# Reshaping a nanobody against a DUF6514 family protein

The target is a DUF6514 family protein from Eubacteriales, possibly just one domain of it.

Target sequence: MIRYRAEKRTFQAENATPYESYCLSCERNGTLILQIADLSFSGPSVEQLAEQCNRLGLSPLHLRDVAEDFLAQGLSDGTPL

Starting nanobody, numbered sequentially along the chain: QVQLVESGGGSVQAGGSLRLSCAASGNTDSIDDMGWFRQGPGKEREGVASIDIDDGSTYYTDSVKGRFTISQDNAKNTIYLQMNSLKPEDTAMYFCAGMVYDPGPGNYDNAETYWGRGTQVTVSS

However plausible they look, all the structures and binding effects here were computed, not measured.

## Mutant 1

The first substitution, Thr113→Tyr in the binder's CDR3, ranked far higher than the start and was kept. The starting nanobody had no reliable pose, whereas Tyr113 now lay against the target's helical Leu61 and Arg64. Its broad ring may have helped the complex settle.

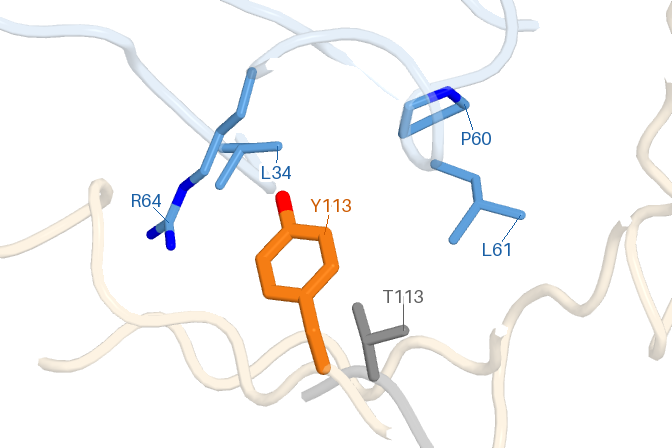
Thr113→Tyr near target Leu34, Pro60, Leu61 and Arg64, with the old side chain gray, the new one orange and target residues blue. These views use one predicted model apiece and draw its polar contacts as dashes; some don't hold up in repeat predictions, and the text doesn't count them.

## Mutant 2

Pairing Asp54→Thr in CDR2 with Tyr108→Leu in CDR3 scored below the best design so far. Either residue at 54 only grazed target Arg28. Tyr108 had rested on the target's Leu32 and Leu34, with a backbone hydrogen bond to Gln35, but leucine merely brushed that strand, probably the costlier change.

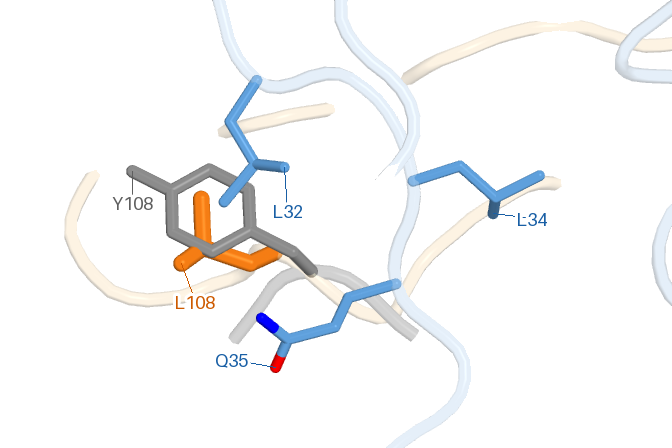
Tyr108→Leu beside target Leu32, Leu34 and Gln35.

## Mutant 3

Gly106→Val, in CDR3, ranked worse. Valine reached target Leu32 where glycine had made no lasting contact, but binder Tyr108 came off target Leu34. Apparently the trade did not pay in this version of the loop.

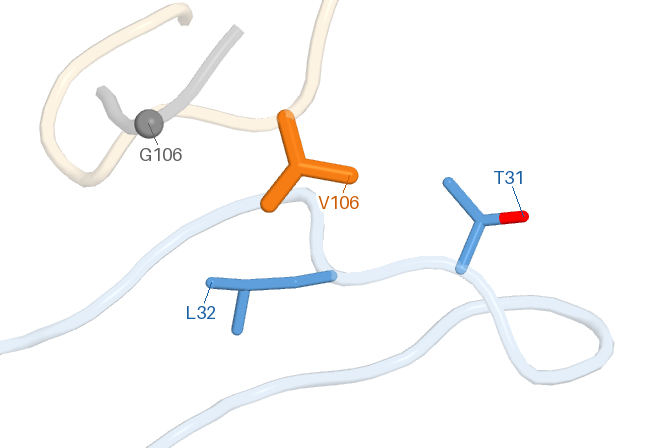
Gly106→Val near target Thr31 and Leu32, with the old binder laid onto the new pose.

## Mutant 4

Met99→Leu and Asn107→Tyr, both in CDR3, together ranked higher and were carried forward. Leucine kept methionine's contacts with target Pro60 and Leu61 but not Leu34. Tyr107 reached target Arg9 and Gln35, where asparagine had held nothing steadily.

Nearby, binder Tyr108 gained target Ile33, while binder Tyr101 and Tyr113 left Pro60 and Leu61, respectively. Neither substitution could be credited alone.

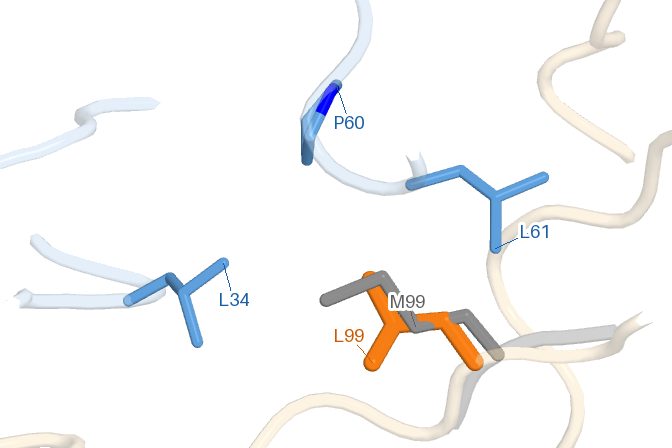
Met99→Leu beside target Leu34, Pro60 and Leu61.

## Mutant 5

In CDR1, Asp33→Tyr was expected to help, and it joined the best design so far. Aspartate had only skimmed target Pro60 and Leu61; tyrosine settled against Pro60. An aromatic face probably suited proline's ring better than a charge did, even though binder Ser50, Tyr107 and Tyr108 lost touch with target His62, Arg9 and Ile33, respectively.

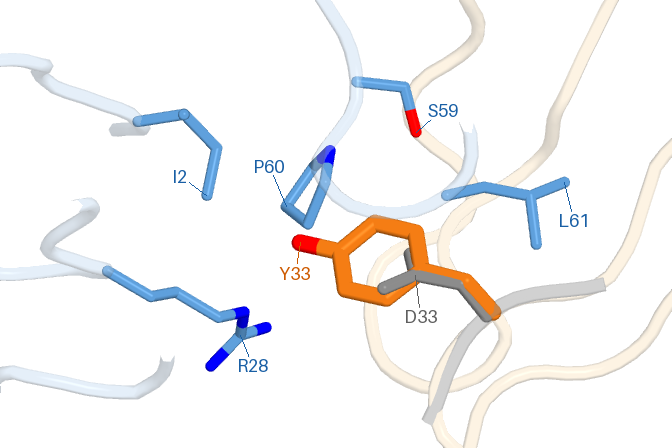
Asp33→Tyr near target Arg28, Ser59, Pro60 and Leu61.

## Mutant 6

With Ser50→Thr in CDR2 and Ala111→Glu in CDR3, the design scored far below the best so far and had no dependable pose. Ser50 had hydrogen-bonded to target Ser59 and nestled against Leu61, while Ala111 had just brushed target Leu34. Crowding at 50 or a charge near that leucine could have been responsible.

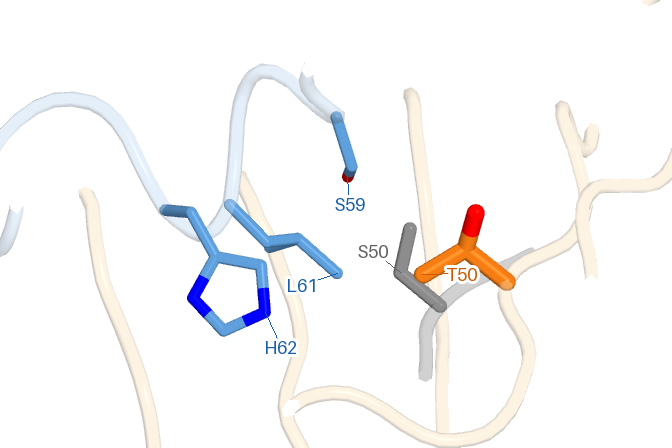
Ser50→Thr beside target Ser59, Leu61 and His62.

## Mutant 7

Tyr59→Ser in CDR2, combined with Tyr113→Lys, ranked far worse. No convincing pose remained. Tyr59 had covered the target's Gly57, Leu58, Ser59 and His62, and Tyr113 had leaned on Arg64. Serine offered little surface, and lysine may have been repelled by the arginine.

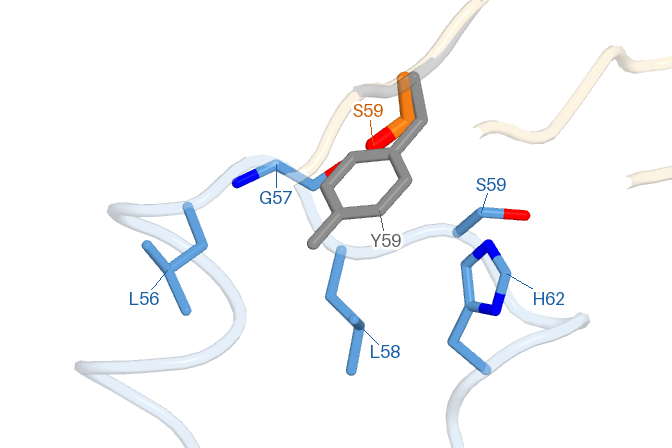
Tyr59→Ser near target Gly57, Leu58, Ser59 and His62, with the mutant laid onto the earlier design's pose.

## Mutant 8

On its own, Tyr59→Arg was expected to hurt. Arginine touched target Ile2, Gly57 and Ser59 and hydrogen-bonded to the Gly57 backbone, and binder Tyr107 regained target Arg9. But the contacts with target Leu58 and His62 were gone, suggesting that the ring's coverage was worth more than the new bond.

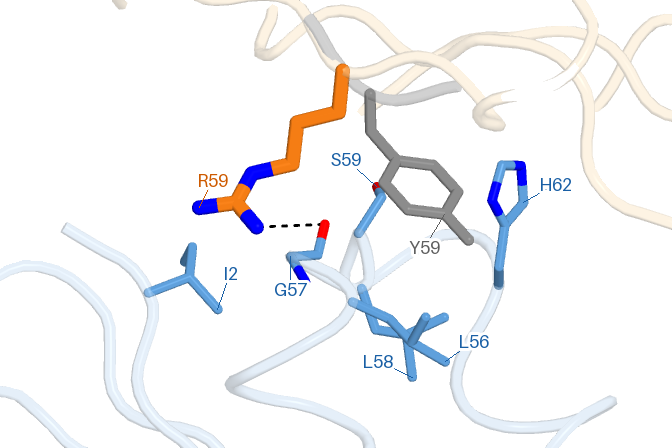
Tyr59→Arg among target Ile2, Gly57, Leu58, Ser59 and His62.

## Mutant 9

Three CDR3 substitutions, Tyr101→Ile, Gly106→Val and Tyr113→Thr, ranked better together, giving a new best design so far. Tyr101 had touched target Ile33; isoleucine added Leu34. Val106 lay along the target strand from Leu32 through Gln35, which glycine had not engaged.

Thr113 gave up tyrosine's contact with target Arg64, but new hydrogen bonds linked binder Asn110 to the target's Ile33 backbone, and binder Ala111's backbone to Arg64. Valine had ranked worse alone, and tyrosine at 113 had once ranked far higher, so their value apparently depended on the surrounding residues.

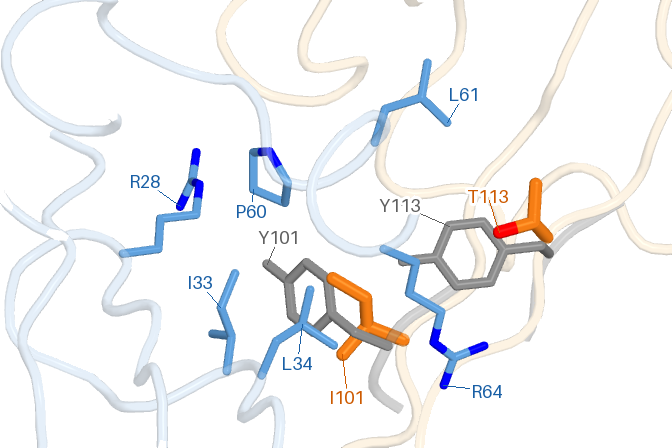
Tyr101→Ile and Tyr113→Thr near target Ile33, Leu34, Pro60, Leu61 and Arg64.

## Mutant 10

Pro105→Ser, in CDR3, ranked about level and was not kept. Neither residue stayed in touch with the target. Elsewhere, binder Asp54 gained a salt bridge to target Arg28 while binder Val106 lost target Gln35, perhaps an even exchange.

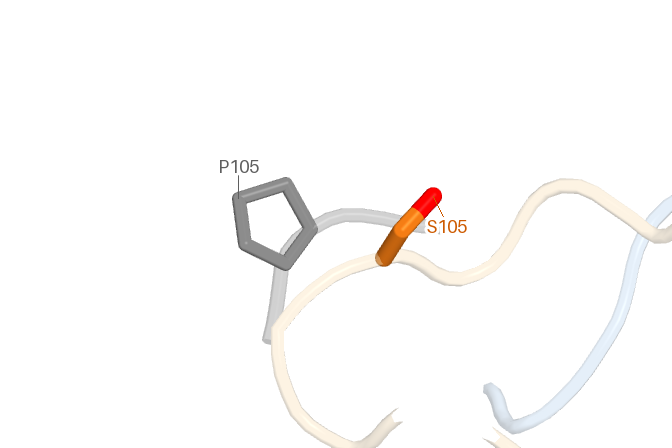
Pro105→Ser, with no target residue close enough to be drawn.

## Mutant 11

Ser50→Val ranked far lower. The model could no longer place the binder reliably. Valine lacked the hydroxyl that had bonded to target Ser59, and it added bulk beside Leu61. Since the earlier threonine mutant had retained a hydroxyl, size may have mattered too.

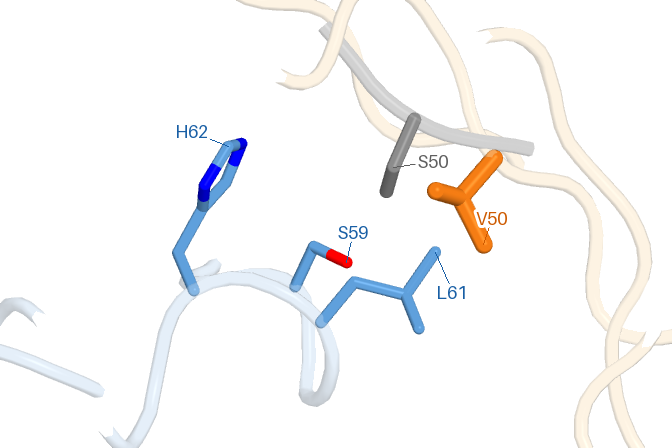
Ser50→Val beside target Ser59, Leu61 and His62.

## Mutant 12

Asp52→Ser in CDR2, with Tyr59→Arg and Tyr107→Ser, scored far below the best design so far. Asp52's salt bridge to target Arg28 dwindled to a glancing touch. Arg59 again bonded to the target's Gly57 backbone but missed Leu58 and His62. Ser107 lost target Arg9, and binder Val106 slipped off Gln35. These losses probably added up.

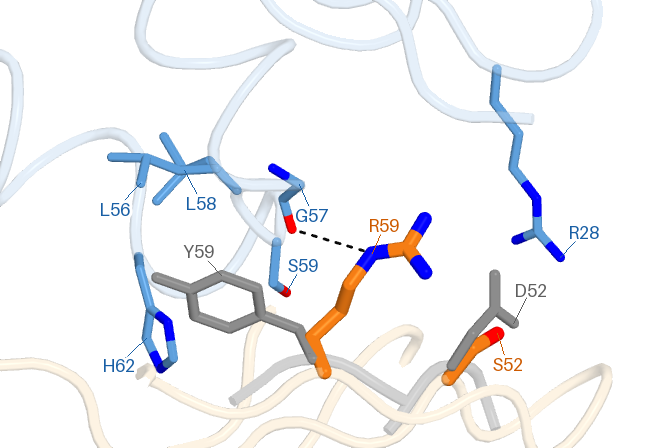
Tyr59→Arg and Asp52→Ser near target Arg28, Gly57, Leu58, Ser59 and His62.

## Mutant 13

Together, Tyr33→His and Tyr59→Ser were expected to hurt. Histidine still sat on target Pro60, and binder Asp32 replaced Asp55 in a salt bridge to target Arg28. The likelier cost lay at binder position 59, where broad packing shrank to a hydrogen bond with the target's Gly57 backbone.

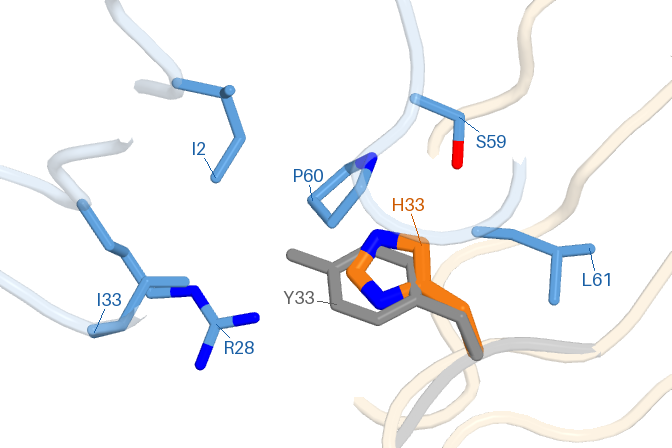
Tyr33→His near target Arg28, Ser59, Pro60 and Leu61.

## Mutant 14

Asp54→Gln left the ranking essentially unchanged and was set aside. Both side chains only skirted target Arg28, so this particular charge seemed dispensable.

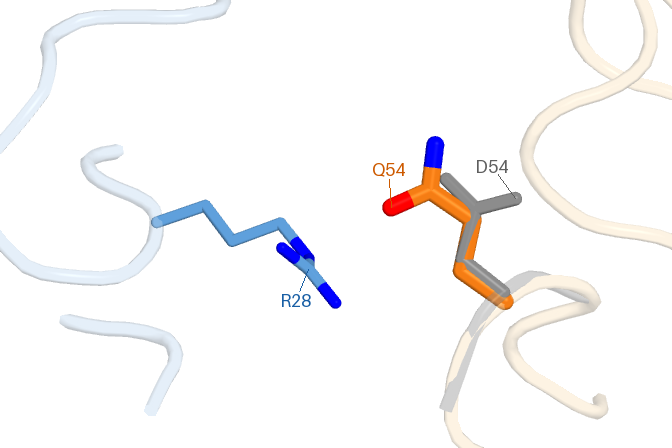
Asp54→Gln near target Arg28.

## Mutant 15

The combination of Gly35→Leu in CDR1, Asp52→Gly and Tyr59→Arg ranked far worse. The pose became uncertain. Gly35 had lightly touched target Leu61, so leucine may have crowded it. The mutant also lacked the aspartate that paired with target Arg28 and the ring covering the target's Gly57–Ser59 loop, leaving no single cause identifiable.

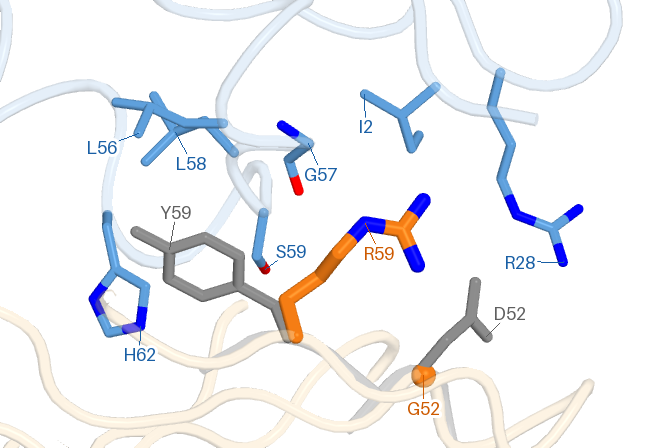
Tyr59→Arg and Asp52→Gly near target Arg28, Gly57, Ser59 and His62, with the mutant laid onto the earlier design's pose.

## Mutant 16

Tyr33→Ile with Ser50→Glu ranked far lower, and no trustworthy pose emerged. Isoleucine removed the ring that had rested on target Pro60. Glutamate put a long, charged side chain where serine had fitted against target Ser59 and Leu61, consistent with a site too tight for larger residues.

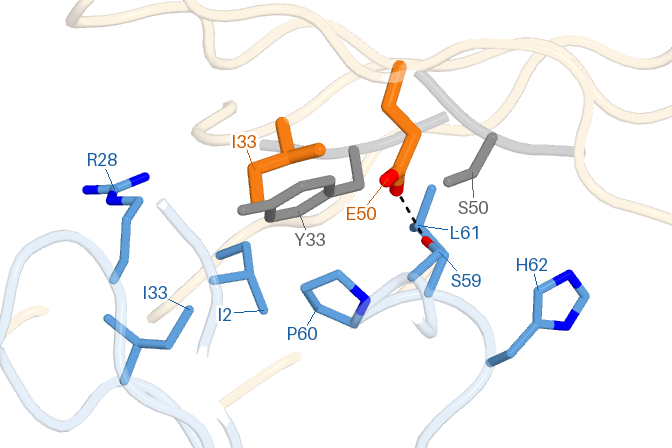
Tyr33→Ile and Ser50→Glu near target Ser59, Pro60, Leu61 and His62.

## Mutant 17

Asp55→Lys in CDR2, alongside Val106→Arg, scored below the best design so far. Lysine gave up the salt bridge to target Arg28 and only brushed Met1 and Asn29. Arginine paired with target Glu7 but abandoned the Leu32–Gln35 strand. Binder Ile101 also lost target Leu34, and binder Asn110 its bond to Ile33. The new charge pair apparently could not cover those losses.

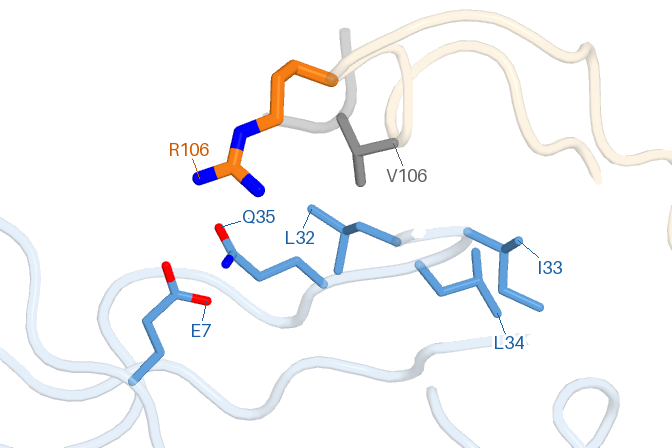
Val106→Arg near target Glu7, Leu32, Ile33, Leu34 and Gln35.

## What this target wants from a binder

The best design overall was mutant 9, which ranked far above the start and had a confidently predicted interface. It carried Asp33→Tyr, Met99→Leu, Tyr101→Ile, Gly106→Val and Asn107→Tyr, with position 113 back to threonine.

Final sequence: QVQLVESGGGSVQAGGSLRLSCAASGNTDSIDYMGWFRQGPGKEREGVASIDIDDGSTYYTDSVKGRFTISQDNAKNTIYLQMNSLKPEDTAMYFCAGLVIDPGPVYYDNAETYWGRGTQVTVSS

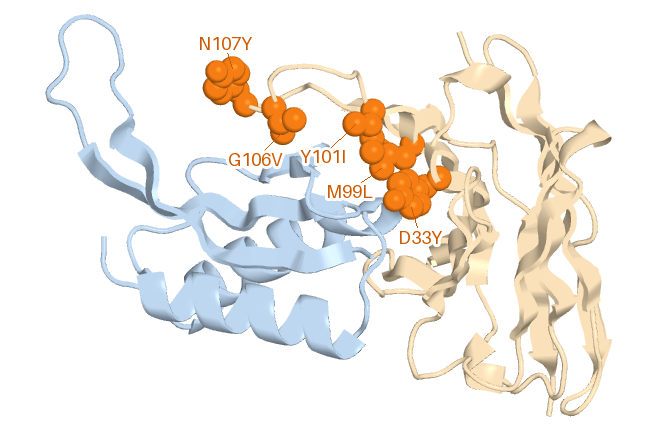
The whole final complex, with the target pale blue, the binder pale orange and side chains that differ from the start as orange spheres.

Around the target's Gly57–His62 stretch, the predictions favored binder tyrosines at 33 and 59, and a small hydrogen-bonding serine at 50. Binder Leu99 and framework Phe37 supplied further nonpolar packing there.

Along the target's Leu32–Gln35 strand, they favored branched, nonpolar side chains at binder 101 and 106, adopted as a set with Thr113. Binder Tyr107 reached target Arg9, and Asn110 and Ala111 added hydrogen bonds.

The modelled charge pairs joined binder Asp52 and Asp55 to target Arg28, and framework Arg45 to target Asp65. Framework Glu44 remained near the like-charged target Asp69, an untested weak point. Binder positions 54 and 105 tolerated change.

Above all, the predictions argued against enlarging binder Ser50, removing the ring at 59, or giving up the acids facing target Arg28 and the packing along the strand, though these last two were tested only in combinations.